User: The target is an Lrp/AsnC family transcriptional regulator from Halobacteria, and the binder is a nanobody. Where do they meet?

Target sequence: MDMANIRLNDADEAILQHLRDGRVTAAFLAKRTDWEREYLTQRLIRLDEHDLVQNLEGVGLYELLDEPVQA

Starting nanobody: EVQLLESGGGEVQPGGSLRLSCAASGFTISDNYVSWYRQAPGKQREWVSVITTSGRTYYAESVKGRFTISRDNAKNTLYLQMSSLRAEDTAVYYCAKINDGGDGGRGGSRMYWGQGTLVTVKP

This is the structural model for those sequences.
């Protein structure tokens, strides 16, 4: 139950950590982590839904919009 | 046991329509992000659409305005209404949900997949 904040799992935290170094794709993250590309795609979509990241030009290249702690 | 069973695929002319179904068991569809993916011959599987727990819908740019995701909670079934179909929509379509169980252990699946249903749009 999310009262005021988005809940983050380990994959979300890894995504956000990589985003601090620059833009990512799900394919890039799959090479740098133990999660599958399809799973990372779903985590990225969820983060985008909550305005923490954005999908640049709709092409699956993501960048950080906001840090999740204050959301 | 989580199961996802897709149906509704077939051959269609360009500009035609098809409705795909995904019957779910072992979980409640409205309590999960449930999505459609597709895999064209020789290509990586790509995301198509998702419906969230609150009922919001999201689409890949390539299908916006042509595809509609929906669900029927009483039947525990996910749908994809496809219209204005093009040759590039030819693919095996998969229904999927993420595995949200805690750690899941090393090597555990993070996605549950159906077997897929083939959509062929004639050139």
């Amino acid at each position: 139950m999310d009262m005021a904040n988005i809940r983050l799992n380990d994959a979300d935290e890894a995504i956000l950590q990589h985003l601090r170094d620059g833009r990512v794709t799900a394919a890039f993250l799959a090479k740098r982590t133990d999660w599958e590309r399809e799973y990372l795609t779903q985590r990225l979509i969820r983060l985008d839904e909550h305005d923490l990241v954005q999908n640049l030009e709709g092409v699956g290249l993501y960048e950080l919009l906001d840090e999740p702690v204050q959301a | 046991e989580v199961q996802l069973l897709e149906s509704g695929g077939g051959e269609v002319q360009p500009g035609g329509s098809l409705r795909l179904s995904c019957a779910a068991s072992g979980f409640t569809i409205s309590d999960n992000y449930v999505s459609w993916y597709r895999q064209a011959p020789g290509k990586q599987r790509e995301w198509v659409s998702v419906i969230t727990t609150s009922g919001r819908t999201y689409y890949a740019e390539s299908v916006k305005g042509r595809f509609t995701i929906s669900r029927d909670n009483a039947k525990n079934t996910l749908y994809l209404q496809m219209s204005s179909l093009r040759a590039e929509d030819t693919a095996v379509y998969y229904c999927a949900k993420i595995n949200d169980g805690g750690d899941g252990g090393r090597g555990g699946s993070r996605m549950y997949w159906g077997q897929g249903t083939l959509v062929t749009v004639k050139p």

Model: The site is mostly helical, centred on target residues Asp34 to His50. Every structure and binding effect described here is a computed prediction, not a measurement. Numbering runs sequentially along each chain, without an antibody scheme.

The nanobody's framework residues Tyr37, Gln44, Arg45, Trp47 and Trp113 cover the target from Arg37 to Ile45. Tyr33 in CDR1 and Tyr58 in CDR2 hydrogen-bond to target Glu49, while CDR3 gathers around target Tyr39.

User: What happens with Arg110 to Tyr and Met111 to Asp, in CDR3?

Model: The candidate ranks far lower than the start. Arg110 originally forms a salt bridge with target Glu36, hydrogen-bonds to the Asp34 backbone and lies against Trp35 and Tyr39. Binder Met111 also rests on that tyrosine. The candidate cannot be placed reliably, but losing a positive charge and adding a negative one near acidic residues plausibly hurts.

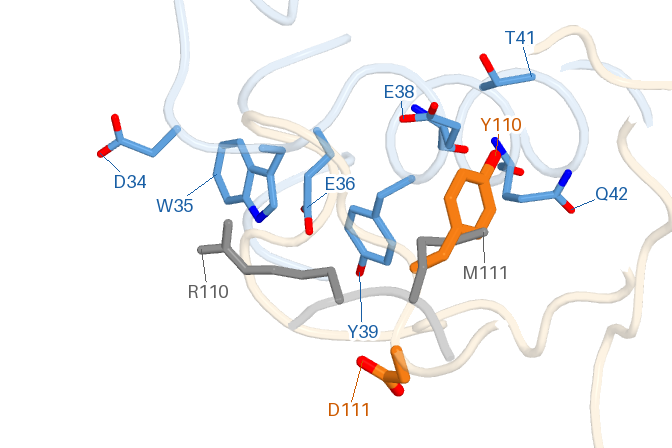
Arg110 to Tyr and Met111 to Asp overlaid on the earlier pose, with old side chains gray, new ones orange and target residues, including Glu36 and Tyr39, blue. In every panel, a dashed line is a polar contact in that particular model; the discussion ignores those that don't recur across predictions.

User: And Ser35 to His, in CDR1, with Arg110 to Asn?

Model: Binding is less likely, by the model. Ser35 only grazes target Gln42, and asparagine lacks the charge for Arg110's salt bridge. With no dependable pose, the two effects cannot be separated.

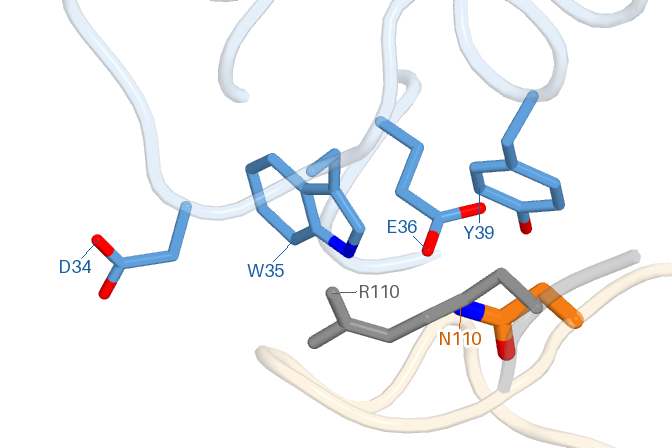
Arg110 to Asn beside target Asp34, Trp35, Glu36 and Tyr39.

User: What about Asp100 to Arg with Arg110 to Tyr?

Model: This ranks far lower. Asp100 in CDR3 has no stable target contact at the start, and the candidate's placement is uncertain. An arginine elsewhere in the loop apparently does not replace the one at 110.

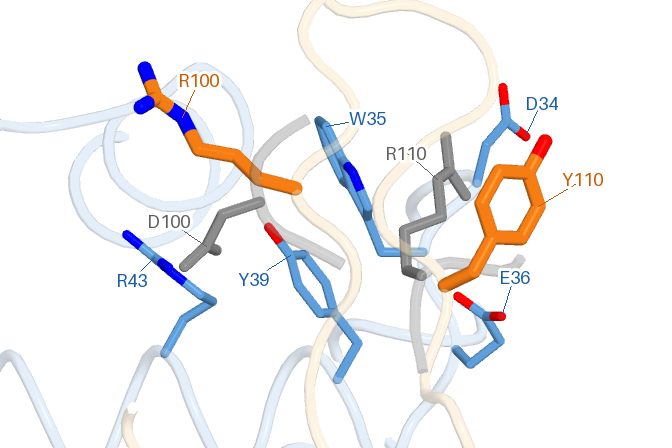
Asp100 to Arg and Arg110 to Tyr overlaid on the earlier pose, with target Glu36, Tyr39 and Arg43.

User: How do Thr52 to Val and Tyr58 to Phe fare, in CDR2?

Model: The ranking hardly moves, so the start remains the working design. Both changes remove a hydroxyl near target Glu49. Phe58 loses the hydrogen bond and most of the packing there, while Val52 packs more closely than threonine. Elsewhere, binder Ser35 and Met111 gain contacts with target Gln42, and Arg110 leaves target Trp35. Gains and losses may cancel.

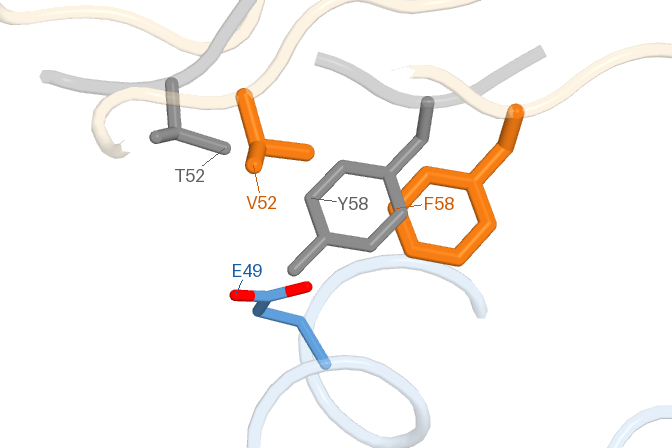
Thr52 to Val and Tyr58 to Phe around target Glu49.

User: What does Ser35 to Arg do?

Model: The modelled interface deteriorates sharply. Serine's light touch on target Gln42 gives way to no trustworthy pose at all, suggesting too little room for a long, charged side chain.

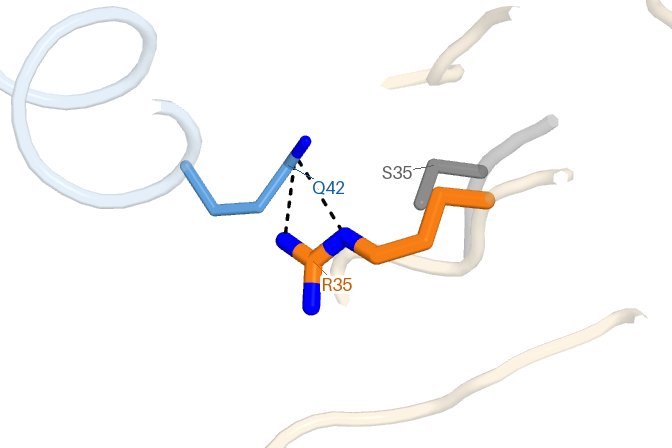
Ser35 to Arg beside target Gln42.

User: And Ser35 to Ala?

Model: It ranks far higher and becomes the working design. Alanine grazes target Gln42 just as serine does, so the local contact does not explain the gain. In CDR2, however, Arg56 now packs against target Glu49 and bonds to its backbone, and Tyr58 meets target Ile45. A small nonpolar residue may let this whole face settle better.

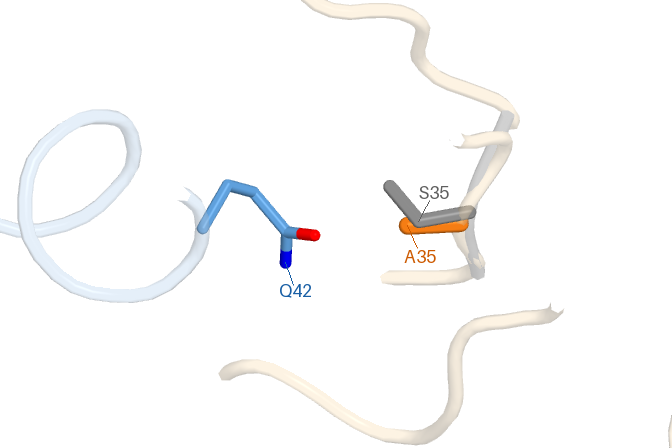
Ser35 to Ala beside target Gln42.

User: What about Val50 to Ala with Ser54 to Lys, in CDR2?

Model: By the model, this is much less likely to bind. Val50 rests on target Ile45, and Ser54 hydrogen-bonds to target Glu49. Alanine offers less hydrophobic surface and lysine may be too long for serine's place, though no reliable pose supports either explanation.

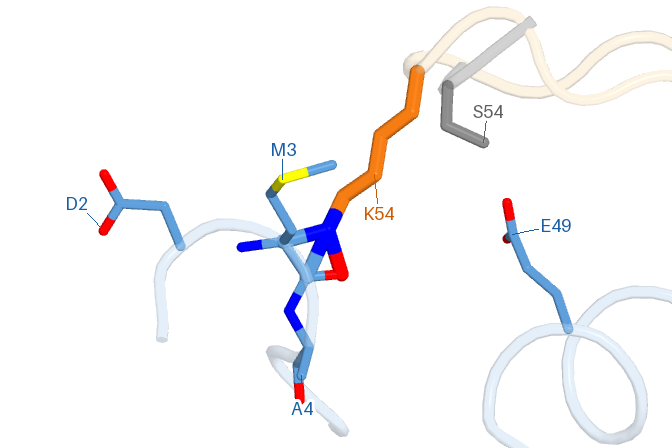
Ser54 to Lys with target Asp2, Met3, Ala4 and Glu49.

User: And Tyr33 to Glu with Val50 to Ile?

Model: The candidate ranks far lower. Tyr33 lies against target Arg46 and bonds to Glu49, whereas glutamate only skims Arg46 and may be repelled by Glu49. Ile50 trades valine's packing on target Ile45 for a faint contact with Gln42. New CDR3 backbone bonds to target Asn9, Asp10 and Trp35 do not compensate.

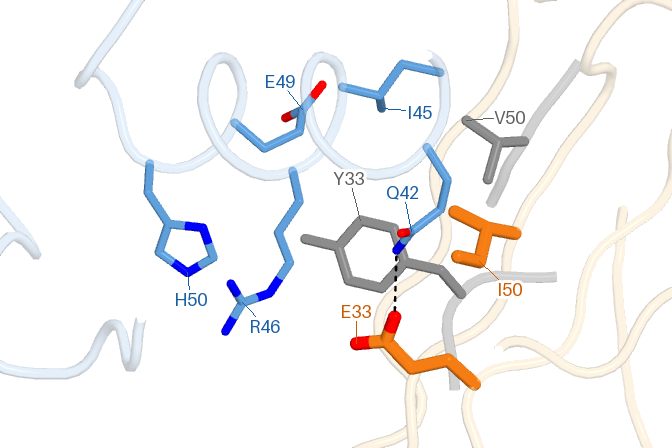
Tyr33 to Glu and Val50 to Ile with target Gln42, Ile45, Arg46 and Glu49.

User: What does Gly101 to Gln do, in CDR3?

Model: The ranking is essentially unchanged, and the change is not kept. Neither residue holds a steady contact with the target in this setting.

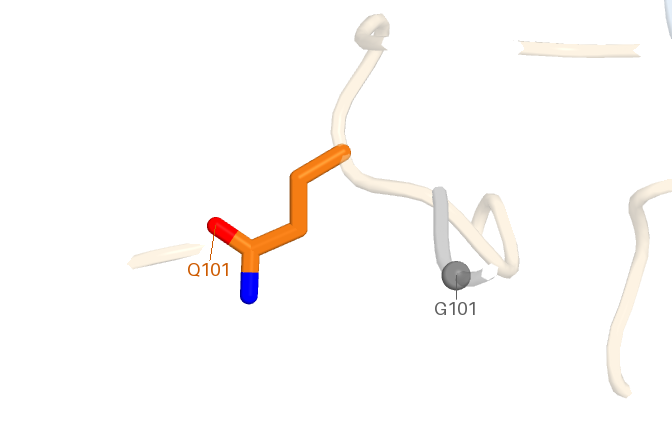
Gly101 to Gln, with the old binder overlaid on the new pose and no target residue near enough to draw.

User: And Ser109 to Gly, in the same loop?

Model: It ranks lower. Serine has no lasting target contact, and glycine merely brushes target Trp35 and Tyr39. These contacts do not explain the drop.

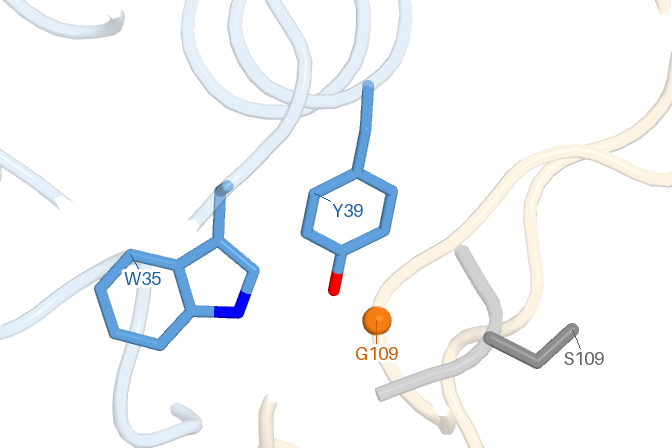
Ser109 to Gly near target Trp35 and Tyr39, with the old binder overlaid on the new pose.

User: How about Arg110 to His with Met111 to Lys?

Model: The modelled interface deteriorates greatly. In the working design both original residues lie against target Tyr39, while the candidate finds no convincing placement. A shorter, mostly neutral histidine and a charged lysine may cover that ring poorly.

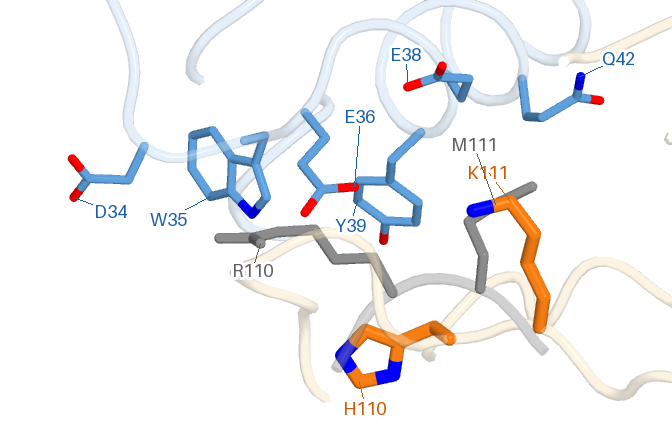
Arg110 to His and Met111 to Lys with target Glu36, Glu38 and Tyr39.

User: What comes of Ala35 to Leu with Gly107 to Trp?

Model: Binding becomes much less likely, by the model. Leu35 presses on target Gln42 more than alanine does, while Trp107 in CDR3 loses glycine's slight contact with target Asp34 and Trp35. CDR3 gains backbone bonds, but binder Arg45 loses its salt bridge to target Glu38, Trp47 its packing on target Thr41, and Arg56 its bond to target Glu49. Leucine may wedge the surfaces apart, though tryptophan could contribute.

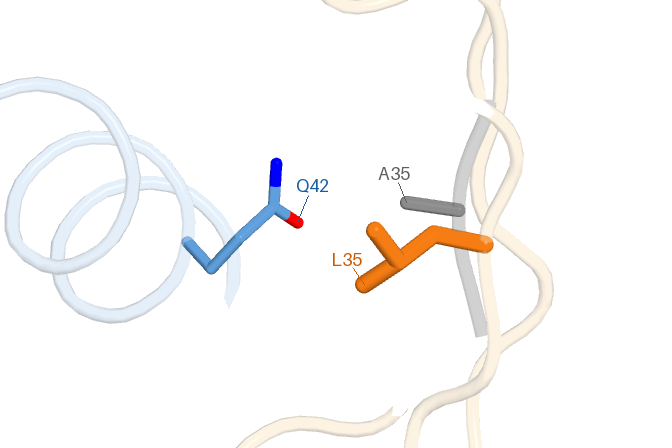
Ala35 to Leu beside target Gln42.

User: And Val50 to Tyr?

Model: This ranks lower. Tyrosine keeps the packing on target Ile45 and adds a hydrogen bond to Glu49, but binder Tyr33 and Arg56 lose theirs to that glutamate, as does Tyr37 to target Gln42. New bonds from Tyr33 to target Arg46 and from Asn99 to target Tyr39 fall short of offsetting this. The larger ring seems to disturb its neighbours.

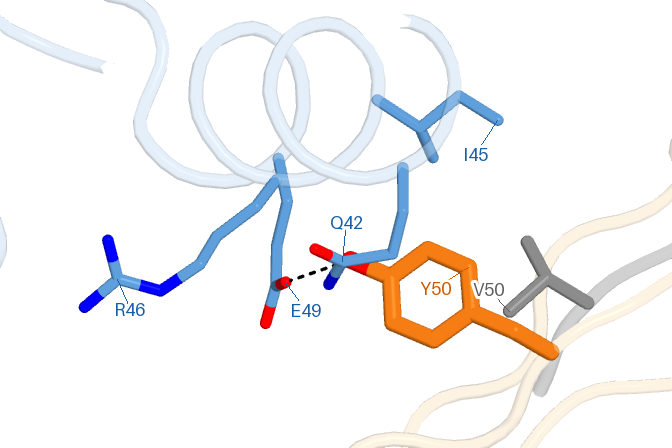
Val50 to Tyr with target Gln42, Ile45, Arg46 and Glu49.

User: What about Ile98 to Ala with Ser109 to Gly, in CDR3?

Model: The modelled interface improves, and both changes enter the working design. Ala98 retains isoleucine's packing against target Tyr39 and Gln42, and Gly109 lightly touches target Trp35 and Tyr39. The backbone of binder Asn99 now bonds to Tyr39, and Met111 reaches target Gln42. Since Ser109 to Gly alone ranks lower, the gain points to Ala98, at least alongside glycine. Less bulk may let the loop sit closer.

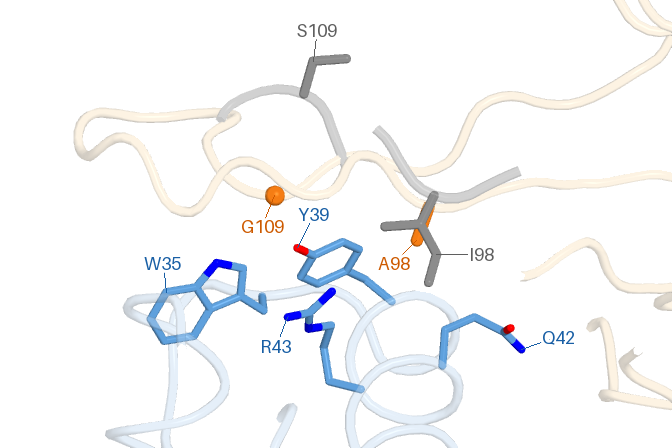
Ile98 to Ala and Ser109 to Gly with target Trp35, Tyr39, Gln42 and Arg43.

User: And Ile29 to Phe, in CDR1, with Gly101 to Gln?

Model: The pair ranks higher and is carried forward. Position 29 has no stable target contact before or after. Where Gly101 skims target Asn9 and Tyr39, Gln101 bonds through its backbone to Asn9, replacing a bond from binder Asp100. Binder Gly102 and Gly104 gain backbone bonds to target Asp10 and Trp35 respectively, and Arg106 settles on that tryptophan. This suggests a better loop shape, but neither change can take sole credit, and Gly101 to Gln alone is neutral in the earlier setting.

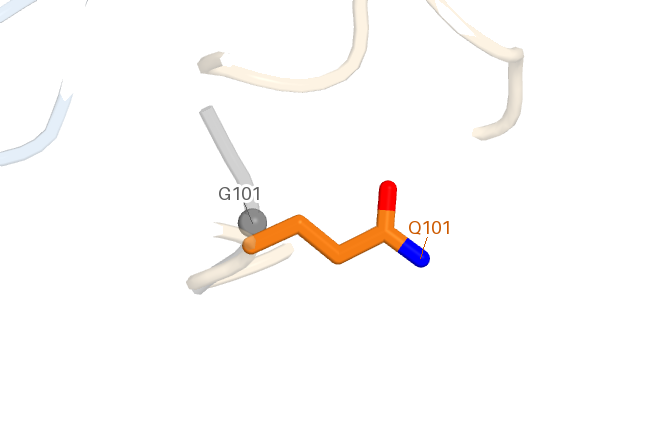
Gly101 to Gln, with no target residue near enough to draw.

User: What do Asn99 to Pro and Gly104 to Arg do?

Model: The candidate ranks far lower. Proline, which has no backbone amide hydrogen, packs against target Tyr39 in place of asparagine's backbone bond. Arg104 loses glycine's bond to target Trp35 and approaches target Arg7, probably with repulsion. Binder Tyr37 and Ala98 also stop packing on target Gln42, and Asp100 loses a salt bridge with target Arg43.

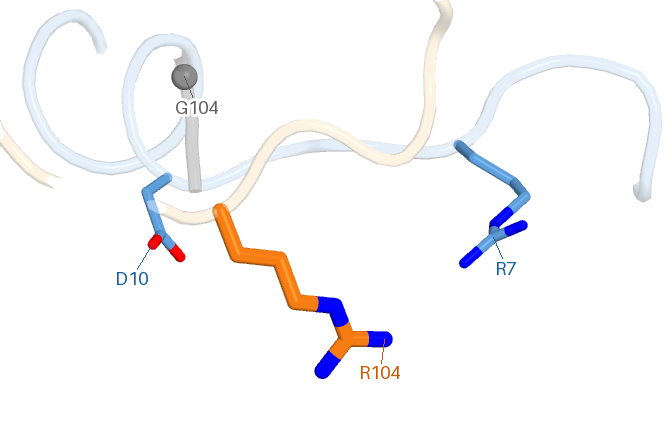
Gly104 to Arg near target Arg7 and Asp10, with the old binder overlaid on the new pose.

User: How does Arg110 to Ile fare?

Model: It is far less likely to bind, by the model. Arginine here bonds to the target's Asp34 backbone, pairs with Glu36 and lies along Trp35 and Tyr39, whereas isoleucine only brushes Tyr39. Binder Ser54, Asn99 and Gln101 lose hydrogen bonds too. This lone change suggests that arginine's reach and charge steady the wider interface.

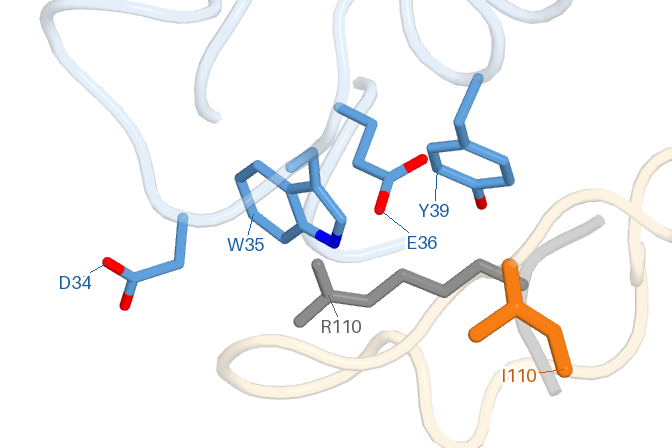
Arg110 to Ile beside target Asp34, Trp35, Glu36 and Tyr39.

User: And Thr52 to Arg with Arg110 to His?

Model: The modelled interface deteriorates markedly. Arg52 stays against target Glu49 but swaps threonine's hydrogen bond there for a salt bridge with Asp48. Of Arg110's contacts, histidine keeps just a trace at target Tyr39. Binder Tyr37, Gln44 and Tyr58 also lose packing, so the new salt bridge appears insufficient.

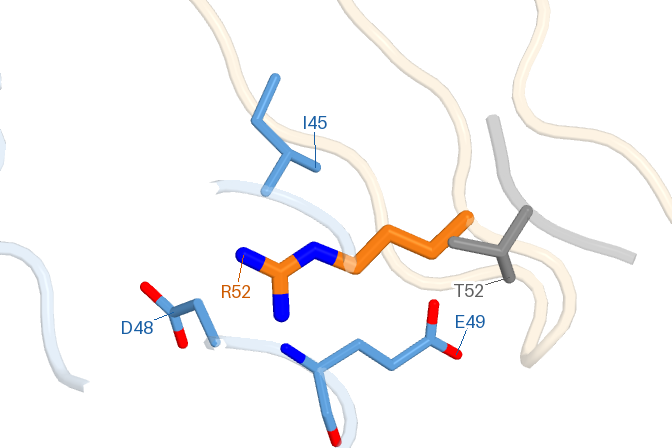
Thr52 to Arg with target Ile45, Asp48 and Glu49.

User: What about Gly102 to His with Arg110 to Glu?

Model: This ranks lower. His102 loses the backbone bond to target Asp10 and grazes Arg7. Glu110 keeps only a slight contact with target Tyr39, and its charge probably suits Glu36 poorly. Binder Asn99 loses its bond to Tyr39, while Gly104 and Arg106 let go of target Trp35. Either change could be responsible.

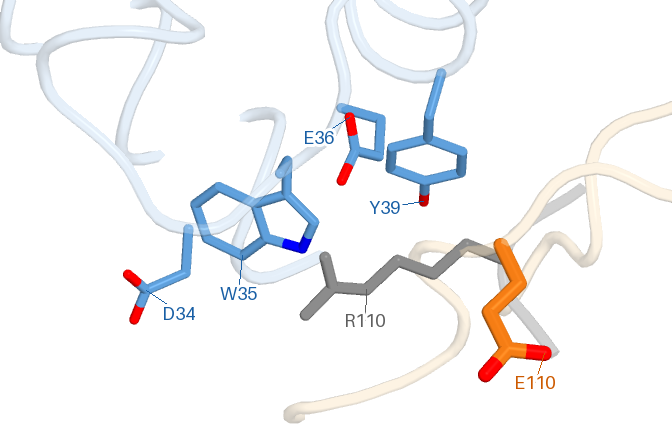
Arg110 to Glu beside target Asp34, Trp35, Glu36 and Tyr39.

User: Which design is best overall?

Model: The one carrying Ile29 to Phe, Ser35 to Ala, Ile98 to Ala, Gly101 to Gln and Ser109 to Gly. It ranks far higher than the start, and its interface is predicted with confidence.

Final sequence: EVQLLESGGGEVQPGGSLRLSCAASGFTFSDNYVAWYRQAPGKQREWVSVITTSGRTYYAESVKGRFTISRDNAKNTLYLQMSSLRAEDTAVYYCAKANDQGDGGRGGGRMYWGQGTLVTVKP

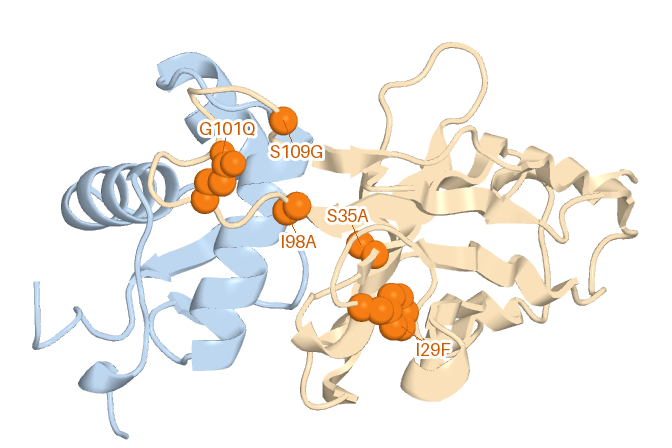
The whole final complex, with the target pale blue, the binder pale orange and side chains that differ from the start as orange spheres.

User: What does this target want from a binder?

Model: The predictions favor arginine at binder position 110, where it can span the target's acidic Glu36 and aromatic Trp35 and Tyr39. Every candidate replacing it ranks lower, though only isoleucine is tried alone. They also favor small side chains facing target Gln42: alanine at 35 and, alongside Gly109, at 98.

Around target Ile45, Arg46 and Glu49, the preferred design uses aromatic Tyr33 and Tyr58, compact Val50 and hydrogen-bonding Thr52, Ser54 and Arg56. Its CDR3 backbone bonds to target Asn9, Asp10, Trp35 and Tyr39. Framework Tyr37, Gln44, Arg45, Trp47 and Trp113 carry the rest, although no candidate varies them.

The predictions argue against bulk at binder position 35 and a large ring at 50. Less certainly, because the changes come in pairs, they disfavor charge at 33, 104 or 111 and proline at 99. A new hydrogen bond or salt bridge seems to offer little when established contacts are lost along with it.